Biochemist: The target is an L,D-TPase catalytic domain-containing protein from Pleomorphomonadaceae.

Target sequence: MYRAFALLGLSLCLTIAAPARAATDDTPSLGDISMRPSLSPDRASELAMTLPPAADIAEALGAGPASRQALGPKVMVRVDISSQTMTVLVHGKVVHEWKVSTAGRGYITPTGFWTPYRMHVMWRSRKYDNAPMPHSIFFHEGYAIHATPHIKRLGKPASHGCVRLHPDNAKILFALVRQYGPSVVRVSVEP

Starting minibinder: EELSEEEEEELAKKNRKMLRKFHKELVKKYSPEVQKLLLEVLKGVLDDSTEDELQEIMSQITEILSNNAGTKGYMMWISFMEKEAKQ

Co-folded model of the target and the binder:
Amino acid sequence: MYRAFALLGLSLCLTIAAPARAATDDTPSLGDISMRPSLSPDRASELAMTLPPAADIAEALGAGPASRQALGPKVMVRVDISSQTMTVLVHGKVVHEWKVSTAGRGYITPTGFWTPYRMHVMWRSRKYDNAPMPHSIFFHEGYAIHATPHIKRLGKPASHGCVRLHPDNAKILFALVRQYGPSVVRVSVEP
Amino acid sequence: EELSEEEEEELAKKNRKMLRKFHKELVKKYSPEVQKLLLEVLKGVLDDSTEDELQEIMSQITEILSNNAGTKGYMMWISFMEKEAKQ
């Protein structure tokens, strides 16, 4: 029942987003790829977990650096309150640096180190009048990193305590945390 | 603070109303007969949904729009939800 509505929503969204493009795709030979040996979902997931992103394979020529990086958190999300920036490190390398908004006047974004414990593509805040928290990554006592539509305020304190991101950046971070798994992710919030 | 059973049901009613309004706008491109059918199916799904299931429905809409409607469509959805929350 809801899956039928979700499929209809997808069709309507594709129509709205790209009304003139539906029939122009002349993609060669994708059918040949569909004839691959059958992989169970568990096997495909195992292969994805053992391969770094394709761009990193050539850089992993020496086994030492990859092995040492496996000992620490695979993803570090560093929030600097004073500069209103987030730095994302993967295997110790900076891959993103983004503007954020942390707590505004009268509110506090907690400082410390945490592991994400809950993620939602959409969550409505029960404390703050059902406010939307899209692509939320909860890291401590109801505090989360999430998308905001108020992108012009990014780089300035503006929240009730959560860490706000541009929607595109929140989606990237959410996918990254989902890819690696939250158990190997650390969120650091610094003054 | 956990919500009482009454507070949770009031939240669910608000989310059902918002979701009905969203889908009513979404189906307007179809004929009146198709609109009626789709909205009747939607009403059954929403009326039978708990608040946790309504949260999952909103998550699914968000995933679809964020993947398929571009940044503008995603931001429009977030802004719509924010506006409806402030009513």

The structures and binding outcomes here are all predictions, with no measurements behind them.

What happens with the binder mutations N68→L and Y74→M?

Structural biologist: Computed binding drops sharply. N68, in helix 3, has no lasting target contact, but Y74, in helix 4, lies against target P134, H135 and P167 and hydrogen-bonds to H135. The candidate has no reliable pose. I suspect the lost tyrosine, though this pair cannot separate the effects.

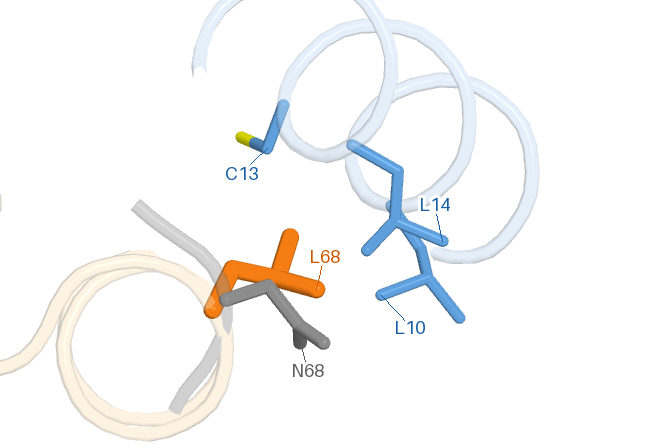
N68→L near target L10, C13 and L14, with the old side chain gray, the new one orange and target residues blue. In every panel, a dashed line is a polar contact in that particular model; some don't hold up in repeat predictions, and the text doesn't count them.

Biochemist: What about V41→A with E51→R?

Structural biologist: The pair is predicted to be strongly beneficial and becomes the working design. Position 41, in helix 2, has no steady target contact either way. In helix 3, E51 grazes target R126, and R51 puts a like charge near it, which hardly explains a gain. The binder also shifts, adding packing of its S66 against target K171 and its I78 against target P167, which may help.

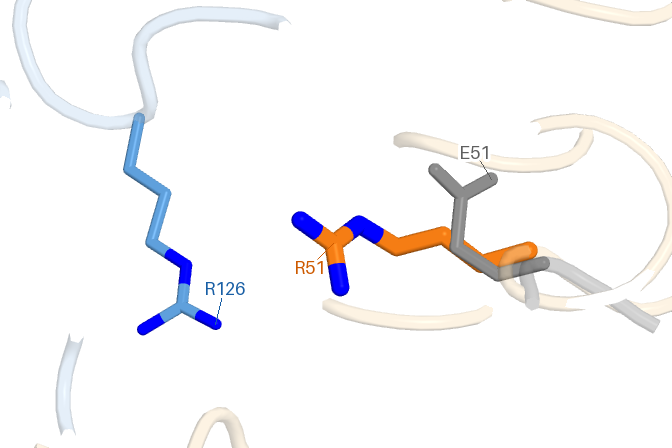
E51→R beside target R126.

Biochemist: And I78→E, in helix 4?

Structural biologist: Computed binding goes far down. I78 nestles against target P134, P149 and P167, and with glutamate the binder cannot be placed confidently. Burying a charge among nonpolar proline rings is probably costly.

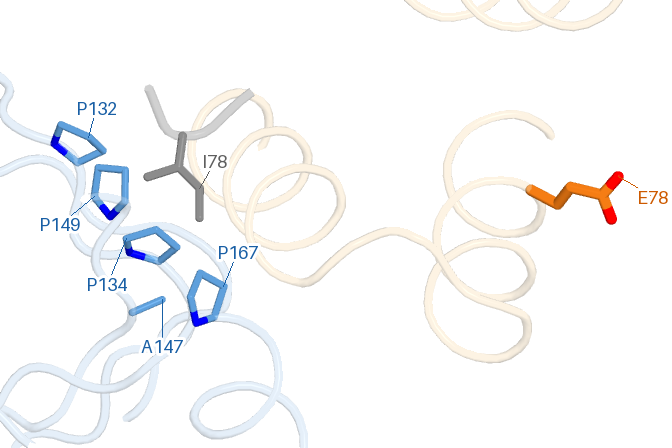
I78→E among target P132, P134, A147, P149 and P167.

Biochemist: What does N67→D do in helix 3?

Structural biologist: It is predicted to be neutral, so N67 stays. A hydrogen bond to target K171 becomes a salt bridge. The added attraction may only repay the cost of stripping water from the charges.

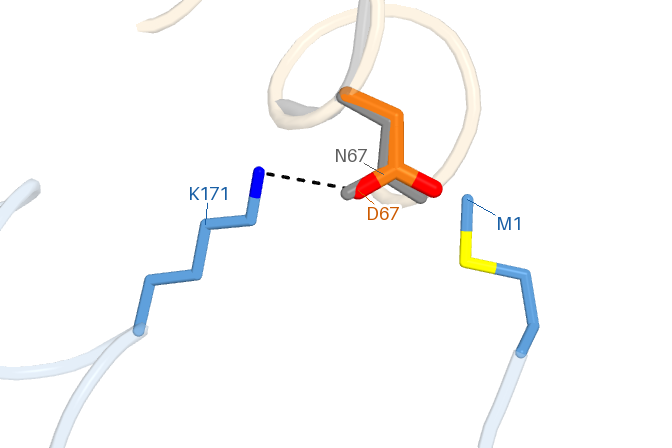
N67→D with target K171 and M1.

Biochemist: How do M75→Y and M81→Y fare together?

Structural biologist: They are predicted to be highly deleterious. On helix 4, M75 meets target P149, I151 and P167, while M81 meets target M122, R124 and P132. No dependable pose remains. Rigid rings may not fit where flexible methionines do, but either mutation could be responsible.

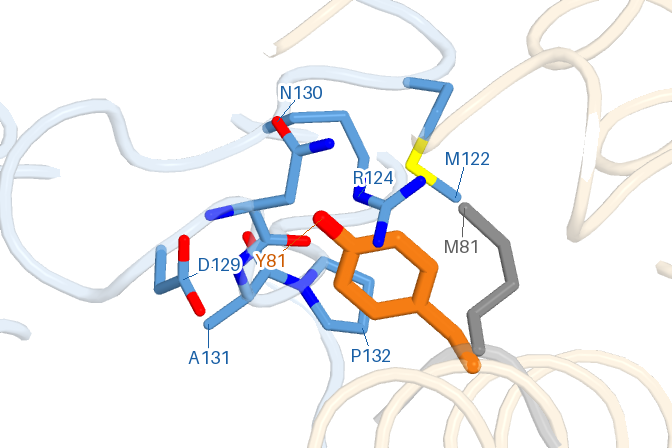
M81→Y near target M122, R124 and P132.

Biochemist: What about Y74→V alone?

Structural biologist: Computed binding falls steeply, and the binder's placement becomes uncertain. Valine cannot make tyrosine's side-chain hydrogen bond to target H135 and is probably too short to cover target P134 and P167. Being hydrophobic is apparently not enough here.

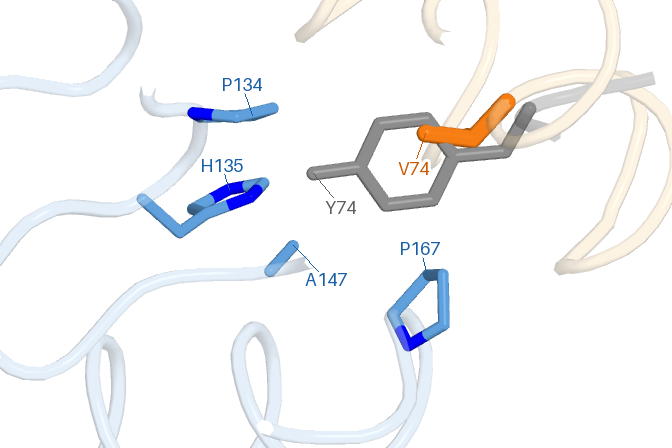
Y74→V with target P134, H135, A147 and P167.

Biochemist: And M58→L, in helix 3?

Structural biologist: That is predicted to be strongly deleterious. M58 rests against target M122 and R124, whereas the leucine candidate has no trustworthy pose. The side chains are similar in size, so branching may be the difficulty.

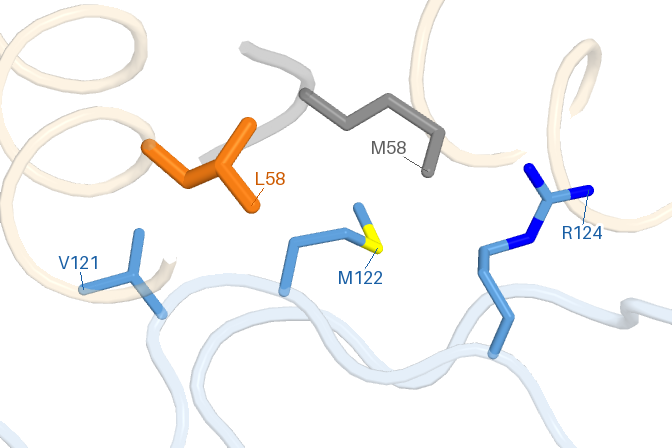
M58→L beside target V121, M122 and R124.

Biochemist: Suppose N67→D comes with Y74→L?

Structural biologist: Computed binding goes down a long way, with no reliable complex to inspect. Since N67→D alone is neutral, suspicion falls on leucine, which offers target H135 and its neighboring prolines neither an aromatic ring nor a hydroxyl.

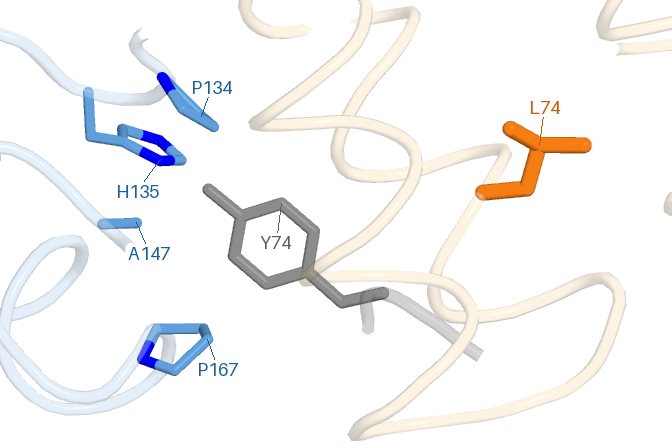
Y74→L with target P134, H135, A147 and P167.

Biochemist: What comes of S59→D, in helix 3?

Structural biologist: Computed binding goes up, and D59 joins the working design. Serine touches target V121; aspartate keeps that contact and adds a hydrogen bond to the backbone of target M122. A carboxylate is a good acceptor for a backbone NH, which plausibly explains the gain.

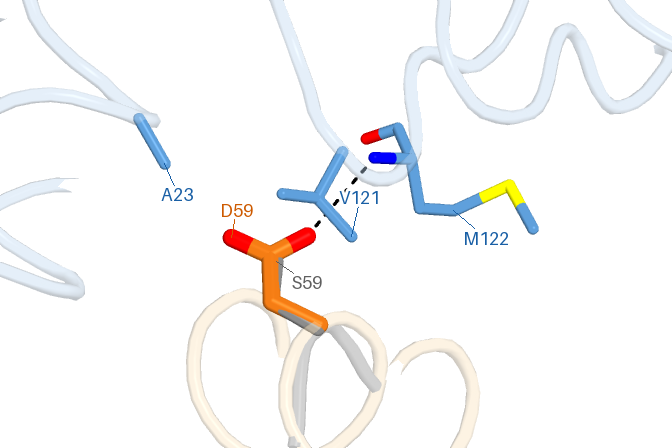
S59→D near target V121 and M122.

Biochemist: And R51→E, restoring the starting residue?

Structural biologist: The reversal is predicted to be highly deleterious. R51 has no persistent target contact in the working design, yet glutamate leaves the pose unresolved. This single mutation shows that the predictions prefer arginine here, although the contacts do not say why.

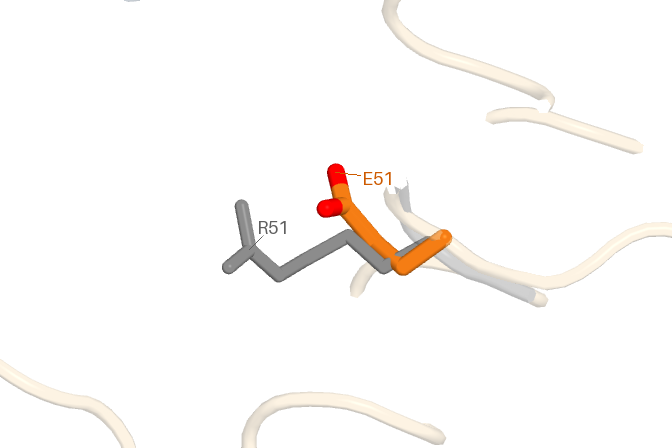
R51→E, with no target residue close enough to draw.

Biochemist: How about N67→T plus I78→L?

Structural biologist: There is a large fall in computed binding. Beforehand, N67 hydrogen-bonds to target K171 and I78 fits against the target's prolines; afterward, no convincing pose emerges. Threonine may lack the reach, or leucine the shape, but neither is tested alone.

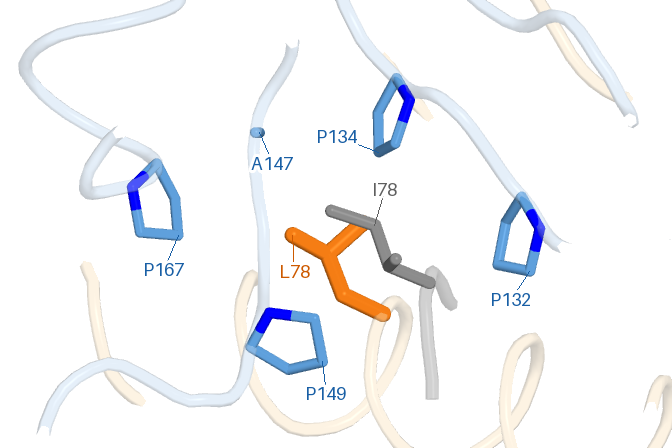
I78→L among target P132, P134, A147, P149 and P167.

Biochemist: What do N67→H and T71→H do?

Structural biologist: Together they send computed binding sharply down. The binder shifts, and its residue 67 loses the bond to target K171. In helix 4, T71 packs against and hydrogen-bonds to target D168, whereas H71 only brushes target I151, H166 and D168. Both lost bonds may contribute.

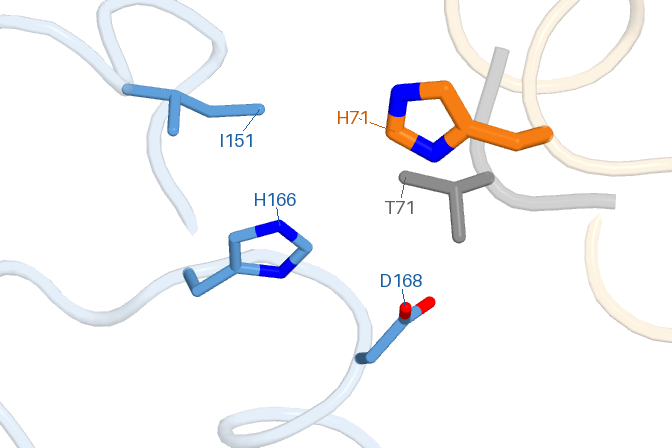
T71→H near target I151, H166 and D168.

Biochemist: And L37→I with D59→P?

Structural biologist: This candidate is predicted to be strongly deleterious and has no reliable pose. L37, in helix 2, makes no regular target contact. Proline at 59 removes the aspartate that bonds to target M122 and may distort helix 3, making it the likelier cause, though that is unproven.

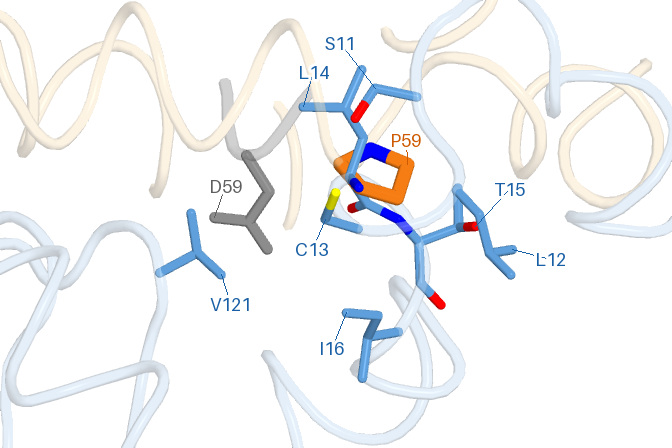
D59→P with target V121 and the stretch from S11 to I16.

Biochemist: What happens with N15→D, in helix 1?

Structural biologist: It is predicted to be beneficial and is carried into the working design. A hydrogen bond to target R124 becomes a salt bridge. Aspartate adds a complementary charge with almost no change in size, which probably suits the arginine. The same swap at binder position 67 is neutral, so the setting matters.

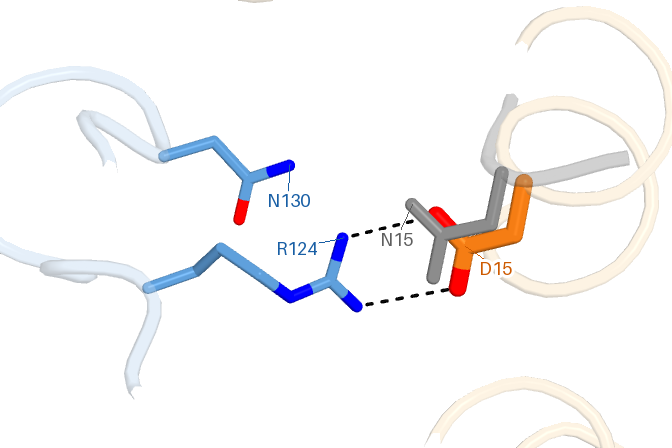
N15→D with target R124 and N130.

Biochemist: How does M58→I fare?

Structural biologist: Computed binding drops greatly. M58 leans on target R124, but I58 meets target M122 instead, and the pose moves. Binder M81 also loses R124. New contacts form, from binder L3, H23 and V45 to target R126, S11 and L7 respectively, but apparently do not compensate. As with leucine, branching seems a poor fit here.

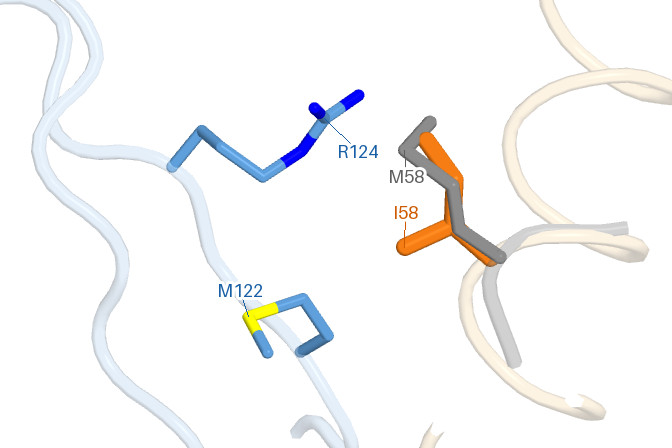
M58→I beside target M122 and R124.

Biochemist: What about L37→K?

Structural biologist: It is predicted to be very deleterious. The pose shifts, but neither residue holds a target contact, so there is no direct explanation. A charge replacing leucine might disturb the packing of the binder's own helices.

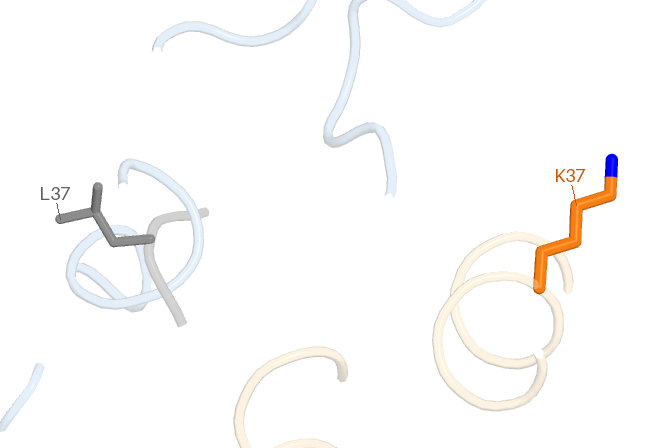
L37→K, with no target residue near enough to show.

Biochemist: And E5→P, in helix 1?

Structural biologist: Computed binding is essentially unchanged, and the working design keeps E5. Neither residue engages the target steadily. Proline is often tolerated at the start of a helix, which may apply here.

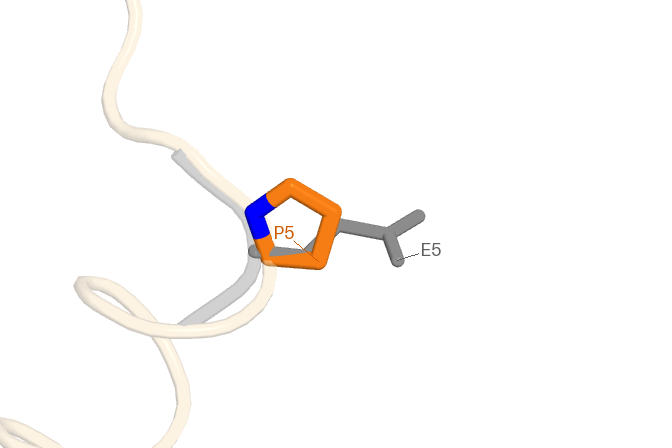
E5→P, with no target residue within drawing range.

Biochemist: Which design comes out best overall?

Structural biologist: The one carrying N15→D, V41→A, E51→R and S59→D. Its computed binding is far above the start's, and its interface is predicted with confidence.

Final sequence: EELSEEEEEELAKKDRKMLRKFHKELVKKYSPEVQKLLLEALKGVLDDSTRDELQEIMDQITEILSNNAGTKGYMMWISFMEKEAKQ

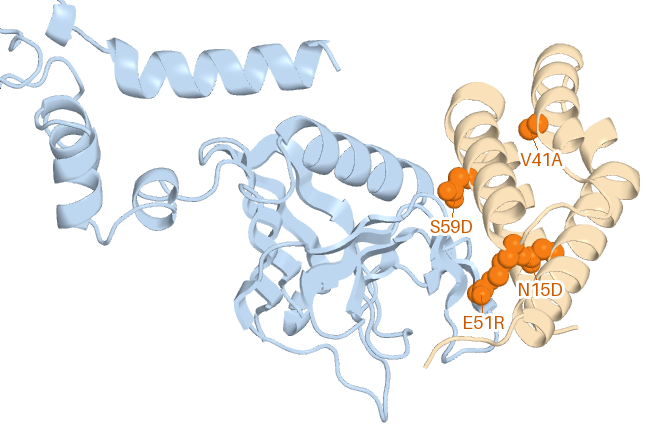
The final complex, with the target pale blue, the binder pale orange and side chains that differ from the start as orange spheres.

Biochemist: So what does this target want from a binder?

Structural biologist: The predictions favor a closely fitted helix 4 over the target's proline-rich surface. That means tyrosine at binder position 74 for target H135 and P167, and nonpolar isoleucine at 78 for target P134, P149 and P167. Flexible methionines at binder positions 75 and 81 extend the packing, though they are only tested together. In helix 3, position 58 favors unbranched methionine against target R124.

Around that patch, they favor aspartate at binder position 15 for target R124 and at 59 for the backbone of target M122. Small polar residues appear to suit binder positions 67 and 71, opposite target K171 and D168. Binder E63 pairs with target R178, and binder E82 with target H150, but neither is varied. The binder's R51 and L37 are preferred for reasons the contacts leave open.

The predictions argue against smaller aliphatic residues at binder position 74, branching at 58, glutamate at 78 or 51, and lysine at 37. Even swapping one hydrophobic side chain for another of similar size can sharply lower computed binding.